Target, a bacterial helix-turn-helix transcriptional regulator: MAKIKASSHEKNFDESEHNAQGRDMANCPVTTAINVIGGKWKVIILYQLRGQTLRFGELKRVIPKITQKMLTQQLRELEKDKLVKRVVYAEVPPKVEYTSTELAEKLNPALDLLCAWGSEYEKAHQSE

Starting antibody Fv: VH: QITLKESGPTLVKPTQTLTLTCTVSGFSISDGEVHWIRQPPGKALEWLGVIFEDGDTDYNAAFMSRLTITKDNSKNQVVLTMNNMDPVDTATYYCARLYGPVRTLYYWGQGTLVTVSS VL: DIQMTQSPSSLSASVGDRVTITCKASQDVFHYLAWYQQKPGKAPKLLIYDKKNRLTGVPDRFSGSGYGTDFTFTISSLQPEDIATYFCQQAHNDPLTFGQGTKLEIK

The site spans target helices bearing Phe56, Lys60, Gln68, Lys69, Thr72, Arg76, Glu79 and Lys80, strands bearing Arg86, Val88, Val96 and Tyr98, and a loop from Ala90 to Pro94. Antibody residues are marked HC (heavy chain) or LC (light chain) and numbered sequentially along each chain. All structures and binding effects here come from computation rather than experiment. Each step tests a mutation against the working design, the best so far.

## Step 1: HC G100D

What happens when HC Gly100 in CDR-H3 becomes aspartate?

Result: The mutation is predicted to impair binding. The glycine backbone hydrogen-bonds to target Gln68 and Thr72. Aspartate rests against target Phe56 and Gln68 but keeps only the Thr72 bond, and HC Tyr106 loses contact with target Pro93. A side chain may be hard to accommodate here.

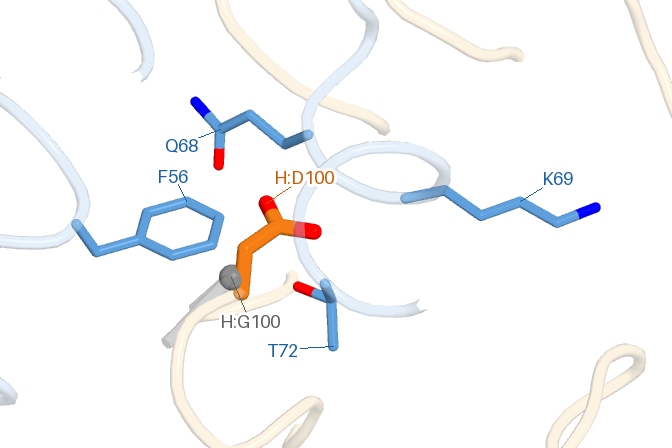
HC G100D, with the old residue in gray, the new in orange and target Phe56, Gln68, Lys69 and Thr72 in blue. In every panel, a dashed line is a polar contact in that particular model; a bond that most other predictions lack is treated as absent in the text.

## Step 2: HC F52W

How does tryptophan fare in place of HC Phe52 in CDR-H2?

Result: It is predicted to impair binding severely. Phenylalanine lies against target Lys69, whereas tryptophan yields no reliable model of the complex. The larger ring may not fit.

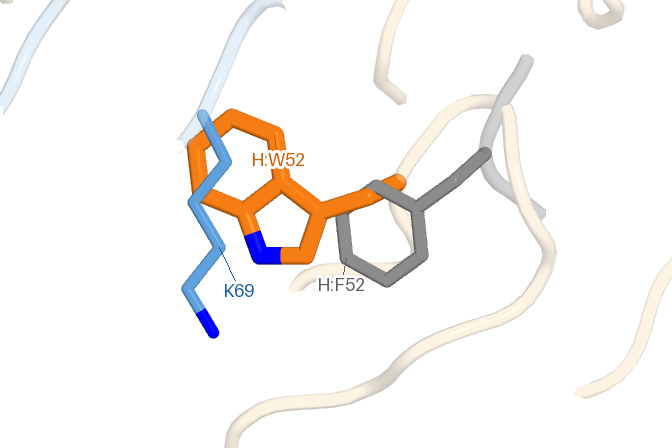
HC F52W beside target Lys69.

## Step 3: HC R97H

What does histidine do in place of HC Arg97 in CDR-H3?

Result: Predicted binding is about the same, so arginine stays. Both residues only graze target Gln68, and added packing between HC Glu53 and target Lys60 brings no evident benefit.

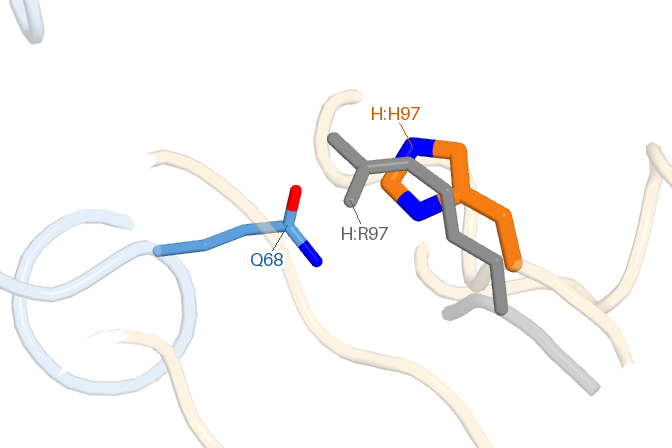
HC R97H with target Gln68.

## Step 4: HC G100I

What if HC Gly100 becomes isoleucine?

Result: This is predicted to impair binding greatly. No dependable pose emerges to compare with glycine's backbone bonds to target Gln68 and Thr72. Since charged and hydrophobic replacements both fare worse, glycine's small size or backbone freedom probably matters.

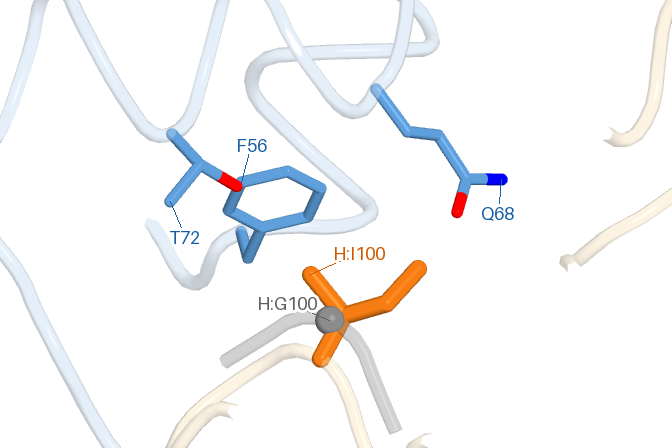
HC G100I with target Phe56, Gln68 and Thr72.

## Step 5: HC D54I

What follows when isoleucine replaces HC Asp54 in CDR-H2?

Result: Binding is predicted to be sharply impaired. Aspartate only brushes target Thr67, yet the mutant cannot be placed reliably on the target. The contacts do not explain this.

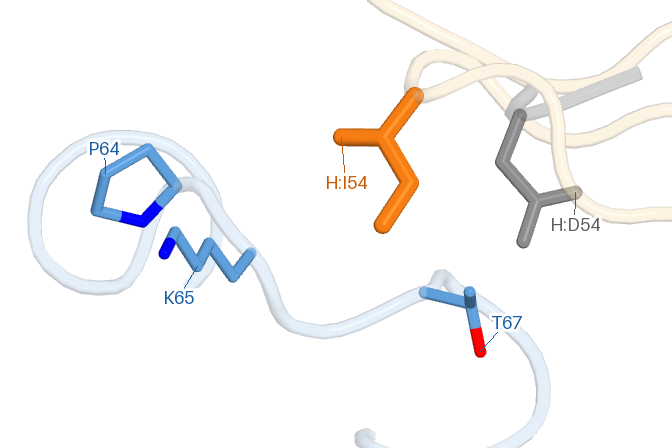
HC D54I near target Pro64, Lys65 and Thr67.

## Step 6: HC Y106F

What is the effect of changing HC Tyr106 in CDR-H3 to phenylalanine?

Result: Removing the hydroxyl is predicted to improve binding, and the mutation joins the working design. Tyrosine packs against target Pro93, while phenylalanine has no consistent target contact in this model, leaving the gain unexplained.

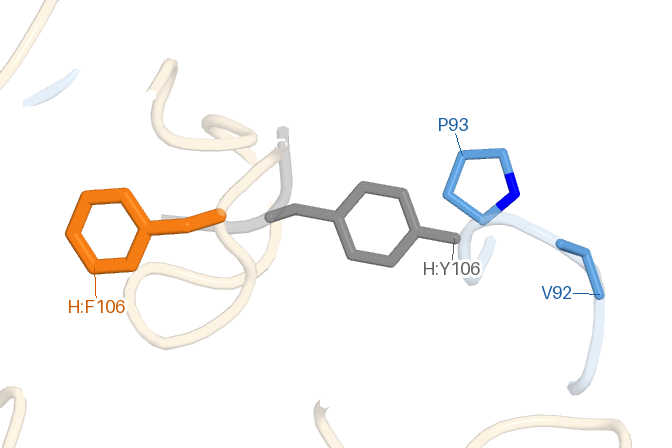
HC Y106F with target Val92 and Pro93.

## Step 7: LC H31Y

How does tyrosine compare with LC His31 in CDR-L1?

Result: It is predicted to improve binding and is carried forward. Histidine makes no lasting target contact, but tyrosine both packs against target Glu79 and hydrogen-bonds to it. Its longer reach probably brings a donor to the carboxylate.

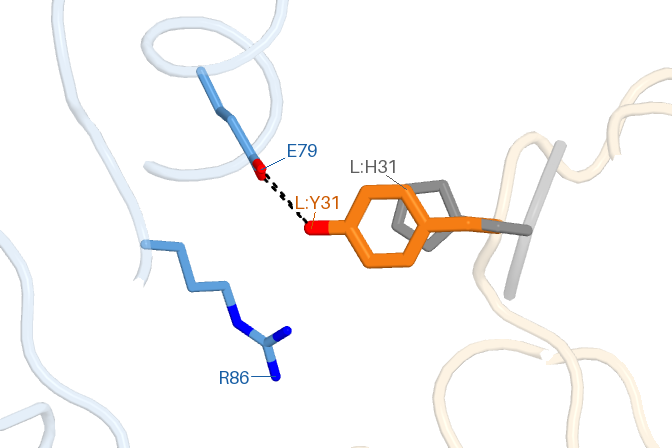
LC H31Y with target Glu79 and Arg86.

## Step 8: LC H92E

What happens with glutamate in place of LC His92 in CDR-L3?

Result: The mutation is predicted to improve binding and is kept. Histidine lightly touches target Arg76, and glutamate grazes both Arg76 and Lys80, whose positive charges may attract it. Elsewhere, HC Gly100 regains backbone bonds to target Gln68 and Thr72, the HC Asp31 backbone switches from target Lys60 to Gln68, and LC Thr56 loses a bond to target Glu91. The gain may therefore not be wholly local.

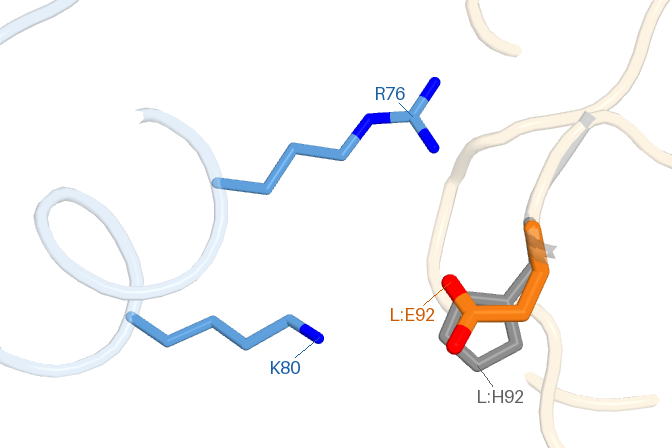
LC H92E near target Arg76 and Lys80.

## Step 9: LC Y32R

What if LC Tyr32 in CDR-L1 becomes arginine?

Result: Arginine is predicted to impair binding strongly. Tyrosine lies against target Arg76 and Lys80. Arginine keeps only the Arg76 contact, where the like charges probably repel. HC Asp31 also loses its bond to target Gln68, and HC Arg103 its packing against target Lys69.

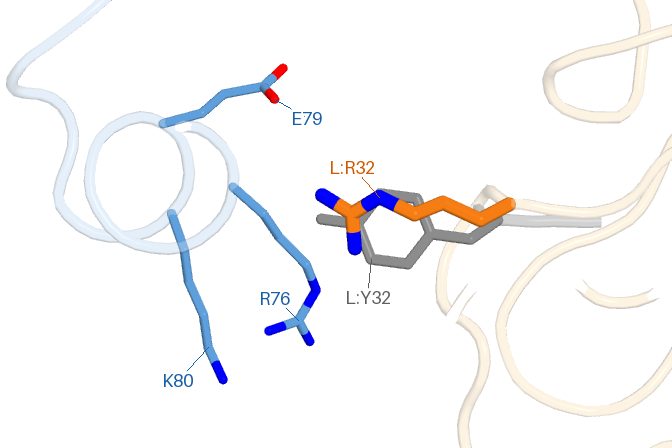
LC Y32R with target Arg76, Glu79 and Lys80.

## Step 10: LC D94F

How does phenylalanine fare in place of LC Asp94 in CDR-L3?

Result: A large impairment of binding is predicted. The salt bridge to target Lys69 gives way to packing alone. Contacts shift elsewhere too: HC Arg103 leaves that lysine, for example, while HC Val102 meets target Pro94. The new contacts apparently cannot replace the charge pair.

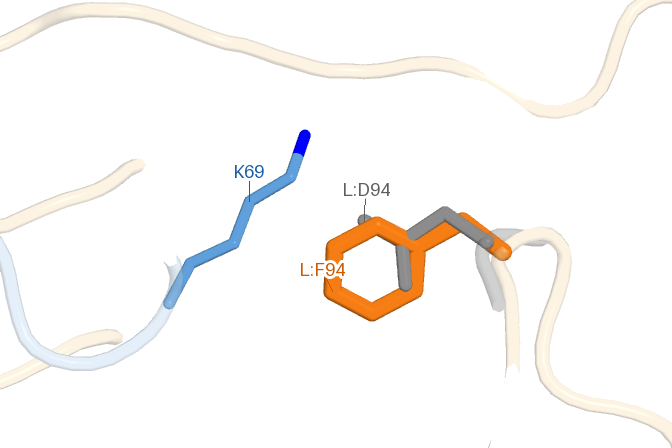
LC D94F beside target Lys69.

## Step 11: HC P101D

What follows when aspartate replaces HC Pro101 in CDR-H3?

Result: The mutation is predicted to impair binding. Proline sits against target Phe56 and Val96, its backbone bonded to Arg86. Aspartate keeps that packing and adds contacts, including a salt bridge to target Arg86 and a hydrogen bond to Tyr98. However, HC Asp31 and HC Gly100 lose their bonds to target Gln68. Proline's rigidity may matter more than the extra contacts.

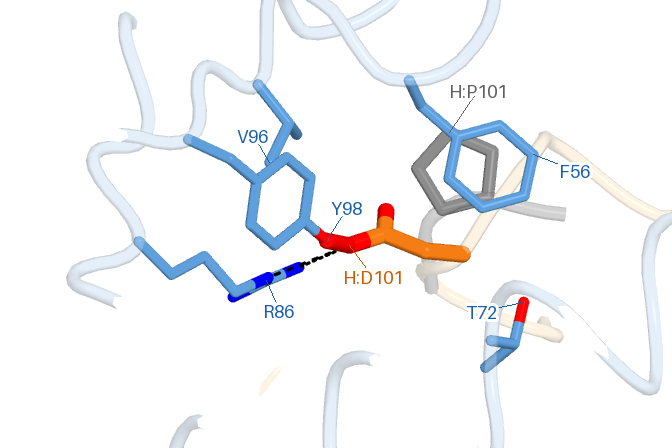
HC P101D among target Phe56, Thr72, Arg86, Val96 and Tyr98.

## Step 12: HC F106M

How does methionine compare with HC Phe106?

Result: Binding is predicted to be essentially unchanged, and phenylalanine stays. In the working design, the ring now rests on target Pro93 and Pro94. Methionine covers both plus Val92, suggesting that either nonpolar side chain suits this loop.

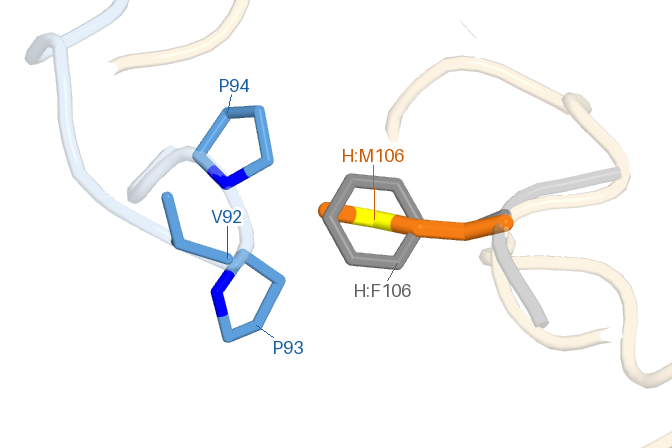
HC F106M with target Val92, Pro93 and Pro94.

## Step 13: LC N53P

What does proline do in place of LC Asn53 in CDR-L2?

Result: It is predicted to impair binding. Both residues merely skim target Val88. LC Thr56, though, trades packing against target Val92 for a bond to the Ala90 backbone, and LC Tyr31 loses its packing against target Glu79. Proline may distort CDR-L2.

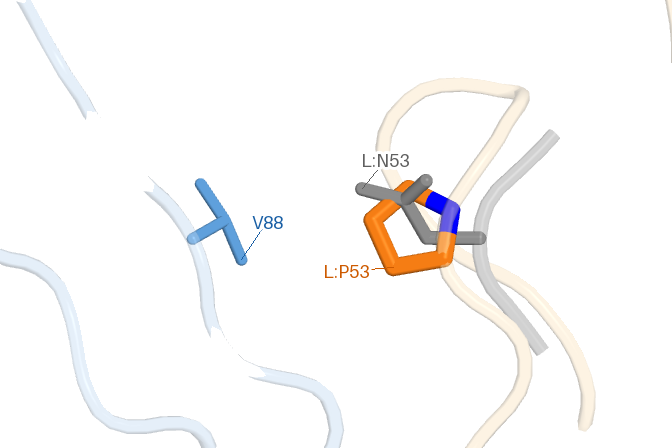
LC N53P beside target Val88.

## Step 14: LC T56Q

What if LC Thr56 in CDR-L2 becomes glutamine?

Result: Predicted binding holds about level, so threonine remains. Glutamine keeps threonine's contact with target Val92 and also reaches Glu91, to no apparent advantage.

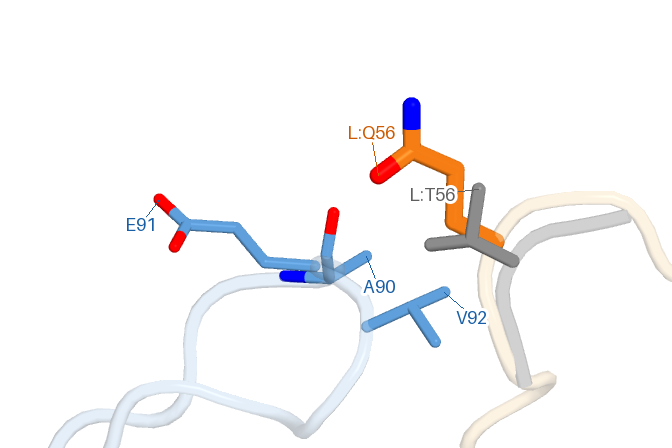
LC T56Q with target Ala90, Glu91 and Val92.

## Step 15: HC E53T

What happens when threonine replaces HC Glu53 in CDR-H2?

Result: This is predicted to impair binding severely. Glutamate forms a salt bridge with target Lys60, packs against Thr67 and hydrogen-bonds to the Gln68 backbone. Threonine holds none of these, probably because it is short and uncharged. Nearby contacts with target Gln68 and Lys69 also go, although HC Asp58 gains a salt bridge to that lysine.

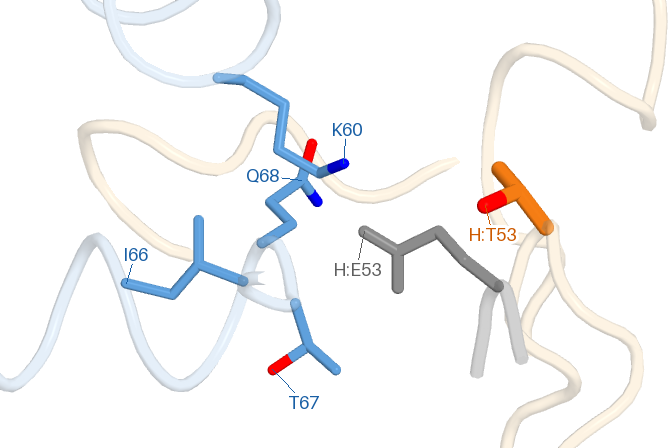
HC E53T with target Lys60, Ile66, Thr67 and Gln68.

## Step 16: LC T56A

How does alanine compare with LC Thr56?

Result: No real change in binding is predicted, and threonine is retained. Packing moves from target Val92 to Glu91. With glutamine also tolerated, side-chain size seems to matter little here.

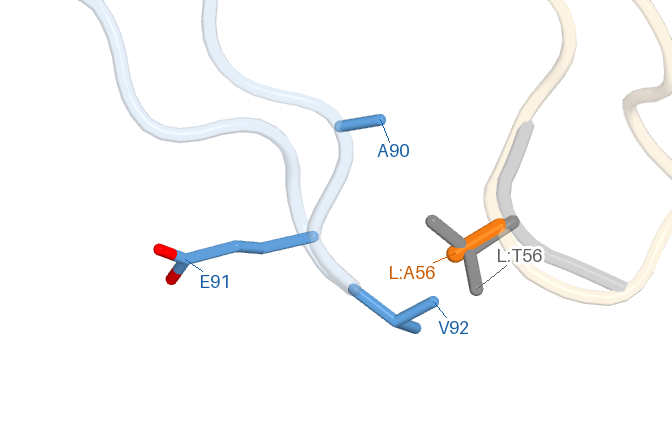
LC T56A with target Ala90, Glu91 and Val92.

## What the target wants

The best design carries HC Y106F + LC H31Y + LC H92E, which together are predicted to improve binding greatly over the start.

Final sequence: VH: QITLKESGPTLVKPTQTLTLTCTVSGFSISDGEVHWIRQPPGKALEWLGVIFEDGDTDYNAAFMSRLTITKDNSKNQVVLTMNNMDPVDTATYYCARLYGPVRTLFYWGQGTLVTVSS VL: DIQMTQSPSSLSASVGDRVTITCKASQDVFYYLAWYQQKPGKAPKLLIYDKKNRLTGVPDRFSGSGYGTDFTFTISSLQPEDIATYFCQQAENDPLTFGQGTKLEIK

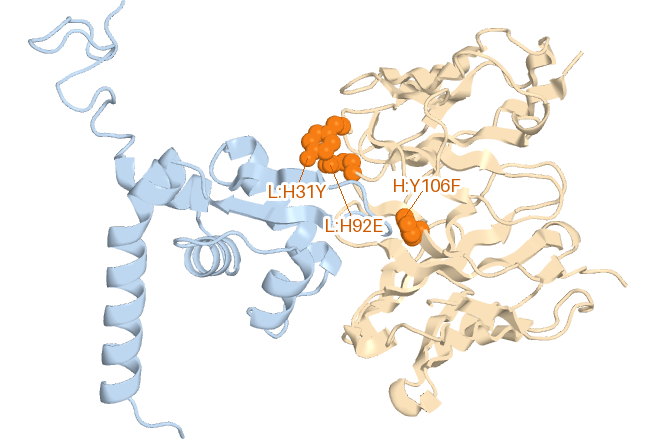
The final complex, with the target in pale blue, the antibody in pale orange and the mutated side chains as orange spheres.

The predictions favor acidic side chains facing the target's basic ones: HC Glu53 at Lys60, LC Asp94 at Lys69, LC Glu92 near Arg76 and Lys80, and the untested LC Asp50 at Arg86. They also favor aromatic rings along the target's helices, with HC Phe52 on Lys69, LC Tyr31 on Glu79 and LC Tyr32 on Arg76 and Lys80.

In CDR-H3, the models prefer small HC Gly100 beside target Gln68 and Thr72, rigid HC Pro101 against target Phe56 and Val96, and a nonpolar residue at HC position 106 over the target's proline pair. LC position 56 and HC position 97 tolerate the replacements tried.

The predictions argue against a positive charge beside target Arg76, extra bulk at HC positions 52 and 100, proline at LC position 53, isoleucine in place of HC Asp54, and giving up the salt bridges of HC Glu53 or LC Asp94. More contacts alone do not mean better predicted binding.